Scientist: Which surface of the target, a bacterial ABC transporter domain-containing protein, does this nanobody cover? Here are both chains, numbered sequentially rather than by an antibody scheme.

Target: MSGFALPTPPDYEGALLLARDVTMRFGGVTAVSELTLAVPQGAIAGIIGPNGAGKTTVFNVLSGFYTPQEGDVIFAGKSIKGRKPYDICRLGMARTFQNIRLSRQMTVLENIMVGCHVRRHCPWWMAPLGLPRFYREEAEIARKGRLLAERVNLGDQLDEKAGSLPYGAQRRLEIARALATEPRLLLLDEPAAGMNPQESLDLMHFIGHIRDEFNLTILLIEHDMKVVMGVCQYIWVMEYGALIAQGDPESVRNNPVVIRAYLGEDVVVQHA

Starting nanobody: EVQLVESGGGLVQAGGSLRLSCVASGIGYSLRNMAWYRQPPGNERDWVATIVRDRIYYADSVKGRFTVSRDNAKNTLYLQMNSLEPEDTATYYCWDIRRAIWGQGTLVTVSS

In silico complex, binder last:
Amino acid sequence: MSGFALPTPPDYEGALLLARDVTMRFGGVTAVSELTLAVPQGAIAGIIGPNGAGKTTVFNVLSGFYTPQEGDVIFAGKSIKGRKPYDICRLGMARTFQNIRLSRQMTVLENIMVGCHVRRHCPWWMAPLGLPRFYREEAEIARKGRLLAERVNLGDQLDEKAGSLPYGAQRRLEIARALATEPRLLLLDEPAAGMNPQESLDLMHFIGHIRDEFNLTILLIEHDMKVVMGVCQYIWVMEYGALIAQGDPESVRNNPVVIRAYLGEDVVVQHA
Amino acid sequence: EVQLVESGGGLVQAGGSLRLSCVASGIGYSLRNMAWYRQPPGNERDWVATIVRDRIYYADSVKGRFTVSRDNAKNTLYLQMNSLEPEDTATYYCWDIRRAIWGQGTLVTVSS
Repeated sequence: MSGFALPTPPDYEGALLLARDVTMRFGGVTAVSELTLAVPQGAIAGIIGPNGAGKTTVFNVLSGFYTPQEGDVIFAGKSIKGRKPYDICRLGMARTFQNIRLSRQMTVLENIMVGCHVRRHCPWWMAPLGLPRFYREEAEIARKGRLLAERVNLGDQLDEKAGSLPYGAQRRLEIARALATEPRLLLLDEPAAGMNPQESLDLMHFIGHIRDEFNLTILLIEHDMKVVMGVCQYIWVMEYGALIAQGDPESVRNNPVVIRAYLGEDVVVQHA
Repeated sequence: EVQLVESGGGLVQAGGSLRLSCVASGIGYSLRNMAWYRQPPGNERDWVATIVRDRIYYADSVKGRFTVSRDNAKNTLYLQMNSLEPEDTATYYCWDIRRAIWGQGTLVTVSS
């Protein structure tokens, strides 16, 4: 008699993000096969699986870094397939740990202001011409950056170099920079990577807090199911580019297929 | 719009065999990543088997007795059940992992 809950479908009709039958190939290798997932507005959801399962490829497709050969990605009711990462970010999908590498030599405030640049109204070319509108917008970005730092508990550290922060604070700063783009959907790519269990737990509580504080929808990738159990409402599990399970945390944790995939146990391979 | 339809259930004596089928309605629908579950009378659904691409997983209780297969030409998923026991009595469901869709179920009754 199984003790785990049956899988339930996600809310497709309320989805802020919908990936429909997404397939991504690199040459003859299929890295993601016929993936469908749906993230409702306001949810915290996760994608987990062993290393090499295709999780990062999924995020690259969702964020516009890769264009899938098959399927579609729908964000806020609009297809974003073929759009570039900058344009997708302006539509309200932000991703941490991708494409913009912050200098550890820049201050906390400076790092946050990089994210604010996405919403810049004044063209960059006005700066060489010395136009006053450019400098007023820089001042406004700095003001927004200070306020954001306060909201994520980095207000006392504005002038500290990012590289001098404790590791957990560096992760909060990376998330804050993504928040500065004013997203509706935040993609977190293995945010707890390299952390001890207590640091991971603290970070997951912070993620829950920012979802509420900023009225966000969050989709994250993690390797370890224990990391996501306290924060996610729905989980997709991948192995070798394909979904092997999905459901709420309890149903996924107890799923024998998921357990066997993480342990690397023998499976029956069907040959025609 | 897509529906999964199981068939092949029925009454069988202990030690007998049945083959269940799961067919998807809809053109272009693929039964690639699928699972079988069963719900014994008065109990919760239990996992039976999963097929993902070319990998097949079985519950310990059915390993060696049940075989999952797929006929791509017919777009049909099968569950071959041999050496049936009374505790195999249940409604059997197919589950589409990618689309999160349950089939309607087919009843299997194993009499002693």

Colleague: It covers the target's N-terminal loop around F4, L6 and P7, the strands and turn from E239 to Q246, and a helix bearing V257 and R260, and it also reaches the acidic D21 and E34. Every structure and verdict on binding here comes from computation, with no experiment behind it.

Scientist: What does R to Y at position 99, in CDR3, do?

Colleague: It scores far above the starting design and becomes the incumbent, the design that further substitutions build on. Arginine forms a salt bridge with the target's D21. Tyrosine hydrogen-bonds to D21 instead, keeps the backbone hydrogen bond to Y12, and lies against Y12 and T36. The ring probably helps by adding packing while retaining a polar partner for the acid.

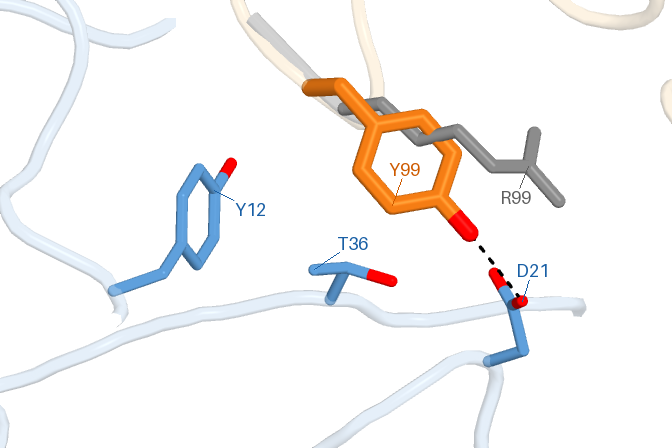
R to Y at position 99, with the old side chain gray, the new one orange, and target residues Y12, D21 and T36 blue. The close-ups each come from a single predicted structure, whose polar contacts are dashed; the discussion ignores those that don't recur across predictions.

Scientist: And A to N at position 100, next door?

Colleague: That scores level with the incumbent, so alanine stays. Alanine touches the target's P9 and Q246, while asparagine touches only Q246 and finds no hydrogen bond for its amide.

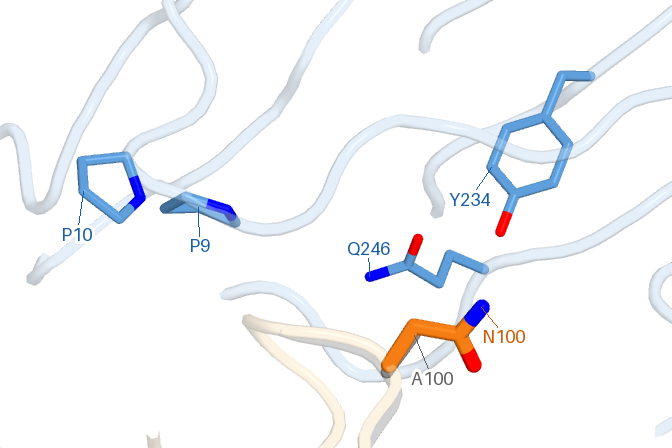
A to N at position 100, near target P9, P10, Y234 and Q246.

Scientist: How about I to W at position 97, also in CDR3?

Colleague: The trial scores far below the incumbent. Isoleucine rests against the target's L243 and I244, with a backbone hydrogen bond to Q246. With tryptophan, no reliable binding arrangement is predicted, perhaps because the large ring cannot fit against that strand.

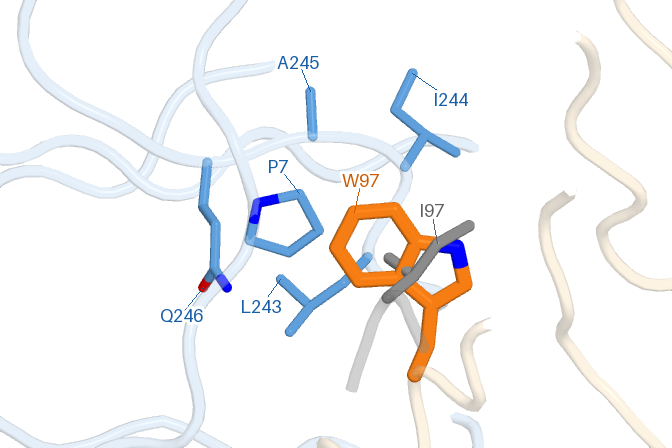
I to W at position 97, beside target L243 through Q246.

Scientist: In CDR2, what about R to Y at position 53 with I to A at position 56?

Colleague: Together they score about even and are not kept. Tyrosine retains arginine's packing against the target's S33 and A242, and trades a hydrogen bond to the Y240 backbone for one to E34. Alanine loses isoleucine's backbone bond to V268 and its contact with Q270. Gains and losses may cancel, or both may matter little.

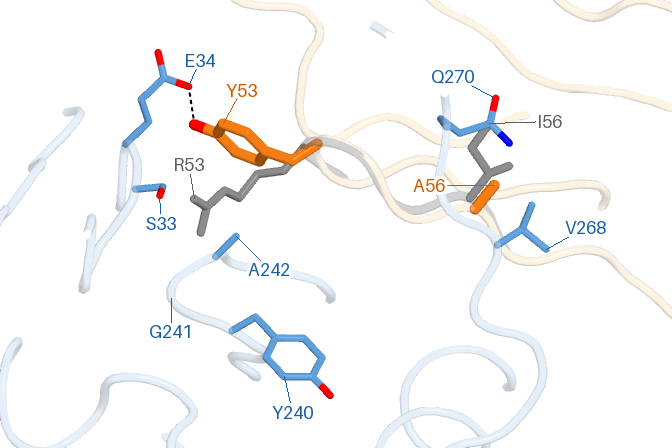
R to Y at position 53 and I to A at position 56, with target E34, Y240, V268 and Q270.

Scientist: Suppose R to Y at position 32, in CDR1, comes with R to T at position 53?

Colleague: This pair scores below the incumbent. Y32 loses arginine's salt bridge to the target's E34 and has no lasting contact. The shorter T53 gives up the Y240 backbone bond and only grazes A242. Either loss could be responsible.

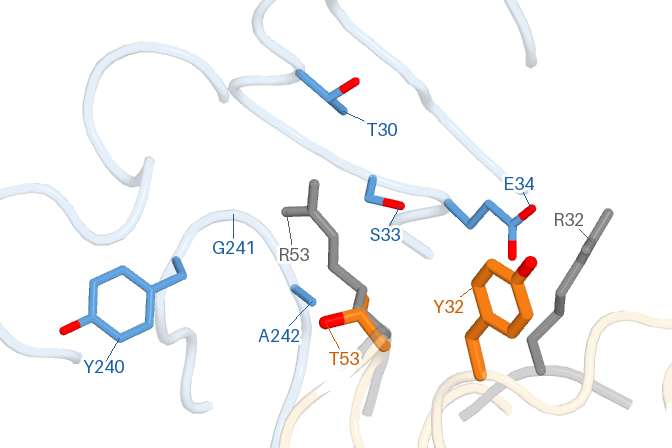
R to Y at position 32 and R to T at position 53, near target E34, Y240 and A242.

Scientist: What happens with Y to V at position 99?

Colleague: It scores below the incumbent. Valine keeps the backbone bond to the target's Y12 and still touches T36, but loses the packing against Y12 and the hydrogen bond to D21. A small hydrophobic group apparently cannot replace the ring and its hydroxyl.

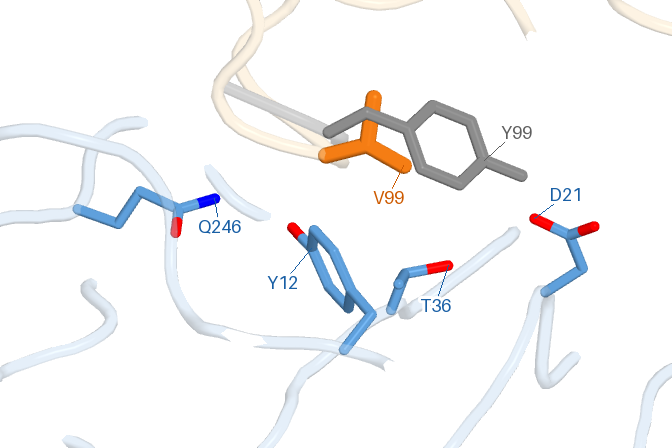
Y to V at position 99, among target Y12, D21 and T36.

Scientist: And V to L at position 52, in CDR2?

Colleague: Leucine scores above valine, giving a new incumbent. Both sit against the target's I244, and the extra carbon may fill that hydrophobic spot better. Other contacts change too: the binder's N33 gains a hydrogen bond to the target's L243 backbone, while the binder's R53 loses some packing. The cause is therefore uncertain.

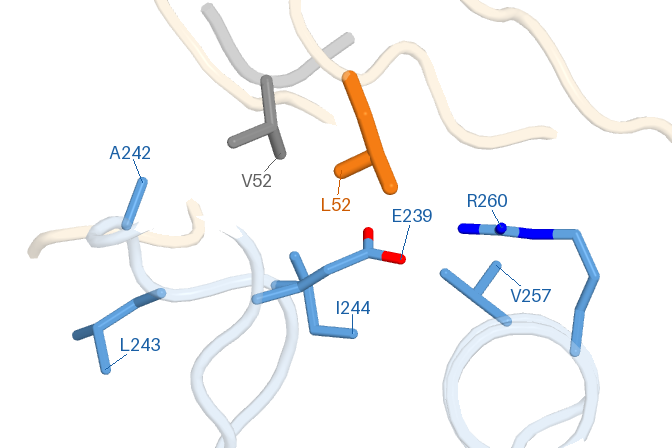
V to L at position 52, with target L243, I244 and V257.

Scientist: How does L to N at position 52 fare?

Colleague: It scores far below the incumbent. Asparagine is similar in size and still meets the target's I244, but placing an amide against a hydrocarbon likely sheds water without replacing its hydrogen bonds. The binder's N33 also loses its bond to L243.

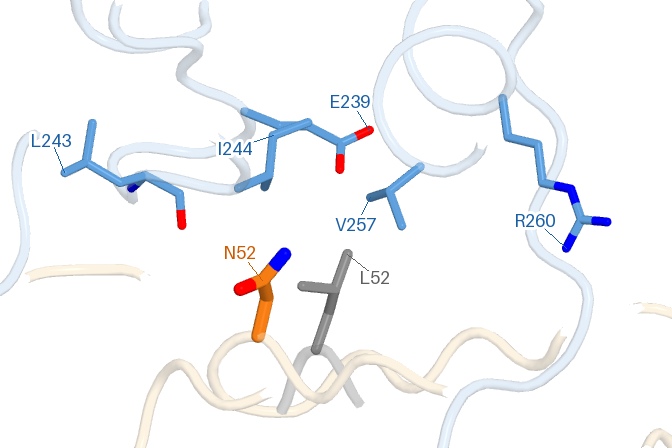
L to N at position 52, beside target E239 and I244.

Scientist: What about L to D at position 52 plus A to E at position 100?

Colleague: The combination scores far below the incumbent. The nanobody is modelled in a different pose, with D52 leaving the target's I244 for T56, T57, N60 and Y66, and E100 leaving Q246 to pair with K84. Charge probably suits the I244 patch poorly, though the two substitutions cannot be separated.

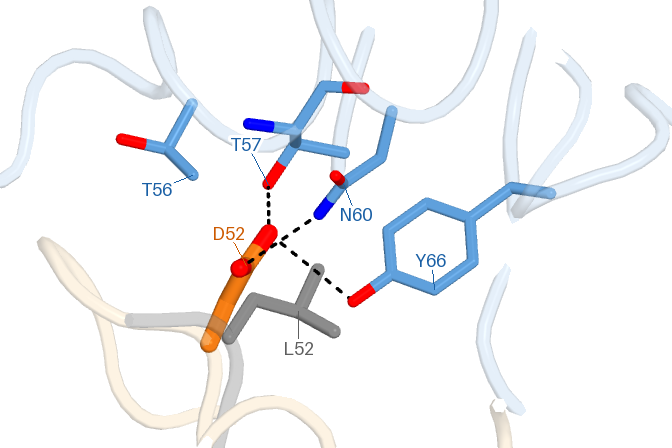
L to D at position 52, with the old binder laid onto the new pose by target T56, T57, N60 and Y66.

Scientist: And L to Y at position 52?

Colleague: Tyrosine scores far below leucine. It still contacts the target's I244 and adds a hydrogen bond to E239, while the binder's R55 loses its salt bridge to that acid. The ring may be too bulky here, and the added bond evidently does not compensate.

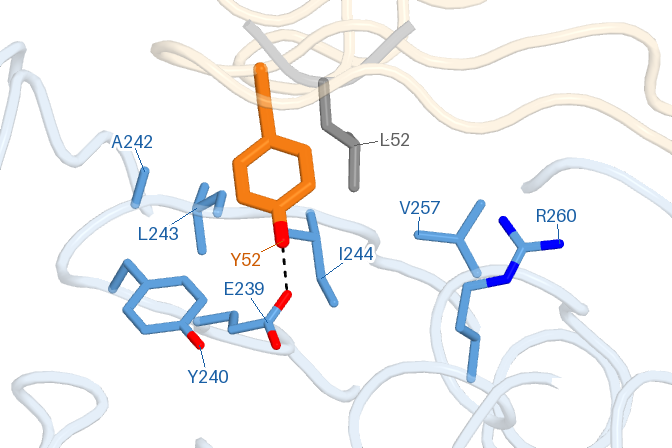
L to Y at position 52, near target E239, Y240 and I244.

Scientist: What comes of S to R at position 30, in CDR1, with A to N at position 100?

Colleague: They score above the incumbent, and both are carried forward. Neither serine nor arginine at 30 holds a stable target contact. N100 keeps alanine's contact with the target's Q246, adds P10, and hydrogen-bonds to Y234. That looks useful, but the same substitution made no difference alone in an earlier background, so neither can take sole credit.

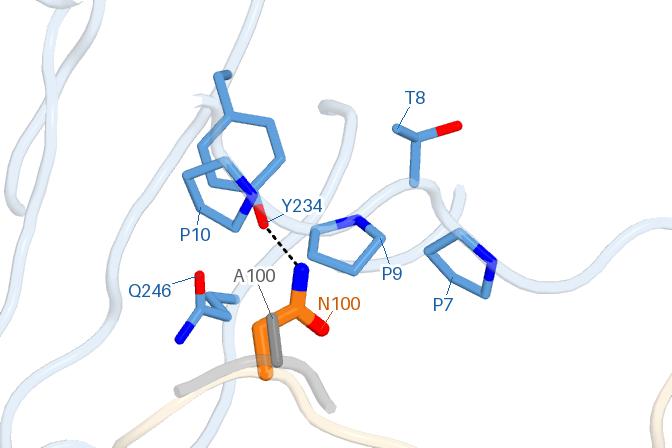
A to N at position 100, with target P10, Y234 and Q246.

Scientist: How about R to K at position 32 with Y to R at position 99?

Colleague: The result scores far below the incumbent. The pose shifts, although lysine preserves the salt bridge to the target's E34. R99 pairs with D21 but loses tyrosine's packing and its backbone bond to Y12. The earlier comparison of arginine and tyrosine points to position 99, without clearing the lysine.

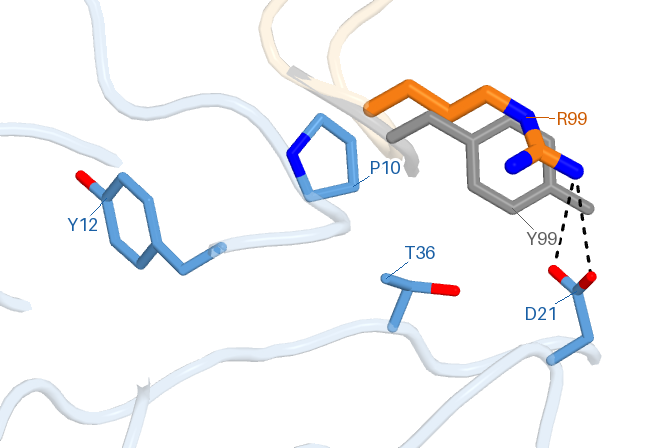
Y to R at position 99, near target Y12, D21 and T36.

Scientist: And R to K at position 55, in CDR2?

Colleague: It scores on a par with the incumbent, which stays. Arginine forms a salt bridge with the target's E239 and leans on Y240. Lysine holds neither contact, and the pose shifts. Those interactions seem dispensable, a reminder that a modelled salt bridge need not contribute much.

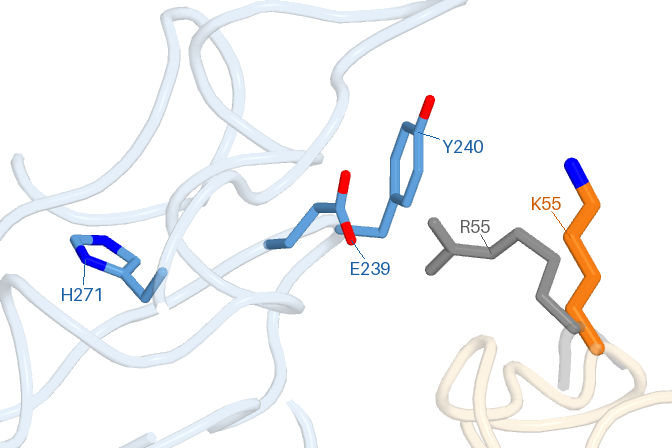
R to K at position 55, with target E239, Y240 and H271.

Scientist: What does R to N at position 32 do?

Colleague: It scores far below the incumbent. The salt bridge to the target's E34 becomes a hydrogen bond from a neutral amide. The binder's R30 now pairs with E34, yet does not rescue the design. This suggests that a long, positive side chain is valuable at 32 specifically.

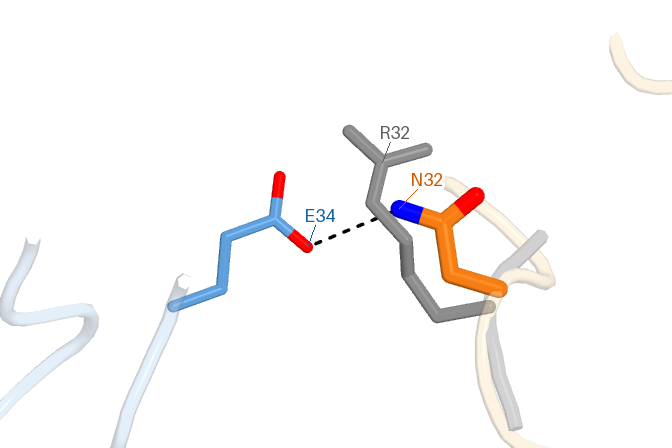
R to N at position 32, facing target E34.

Scientist: Take Y to I at position 57 and Y to E at position 58, both in CDR2?

Colleague: They score about the same as the incumbent and are not adopted. Isoleucine keeps tyrosine's contact with the target's R260 and adds V257. Position 58 only brushes R260 with either residue, so glutamate gains no salt bridge. Neither ring appears essential.

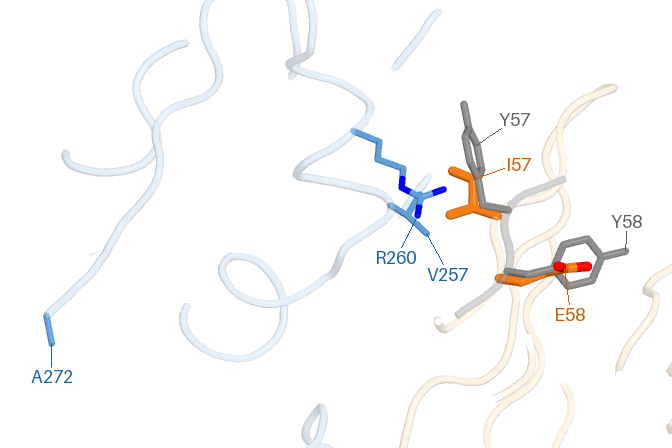
Y to I at position 57 and Y to E at position 58, near target V257 and R260.

Scientist: And T to I at position 50 with L to F at position 52, in the same loop?

Colleague: That trial scores far below the incumbent. The original residues touch the target's V257 and I244, but their replacements land on another surface, around M106. Extra bulk may prevent the original fit, as suspected for tyrosine at 52, though either substitution could be the cause.

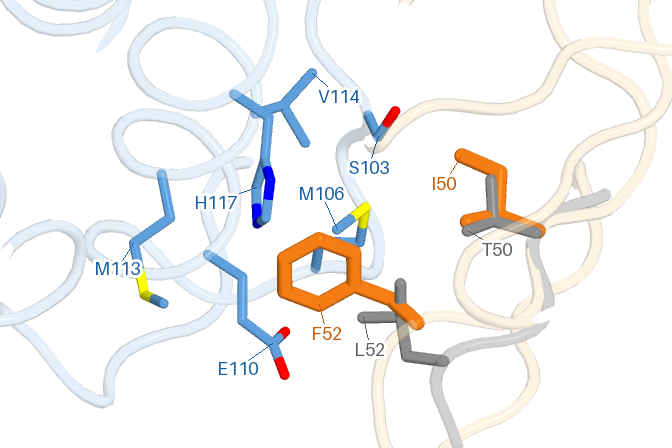
T to I at position 50 and L to F at position 52, with the old binder laid onto the new pose by target M106, M113 and V114.

Scientist: Which design is best overall?

Colleague: The one carrying R30, L52, Y99 and N100. It scores far above the start, and its interface is predicted with confidence.

Final nanobody: EVQLVESGGGLVQAGGSLRLSCVASGIGYRLRNMAWYRQPPGNERDWVATILRDRIYYADSVKGRFTVSRDNAKNTLYLQMNSLEPEDTATYYCWDIRYNIWGQGTLVTVSS

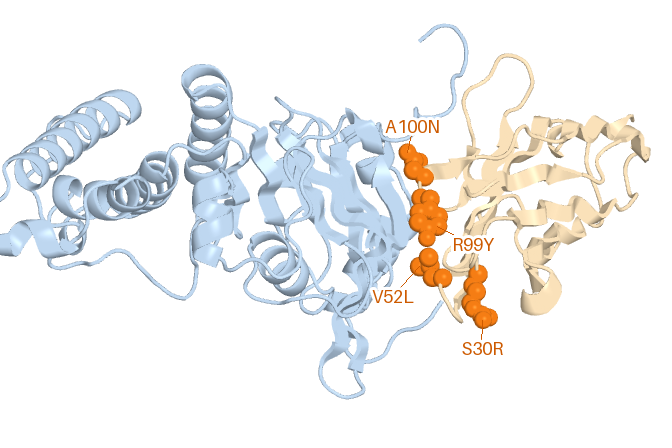
The whole final complex, with the target pale blue, the binder pale orange, and side chains that differ from the start as orange spheres.

Scientist: So what does this target want from a binder?

Colleague: The predictions favor medium-sized aliphatic side chains against the target's L243 and I244, supplied by the binder's I97 and L52. They favor tyrosine at 99, packing near the target's Y12 and T36 while hydrogen-bonding to D21, and arginine at 32 opposite E34. The binder's N100 and R30 are supported only as a pair. Framework residues, including W47 and W102, cover the target's helix and N-terminal loop, but their importance is untested. Binder positions 55 to 58 look more tolerant. The predictions argue against polar or aromatic residues at 52, tryptophan at 97, valine or arginine at 99, and removing the positive charge at 32.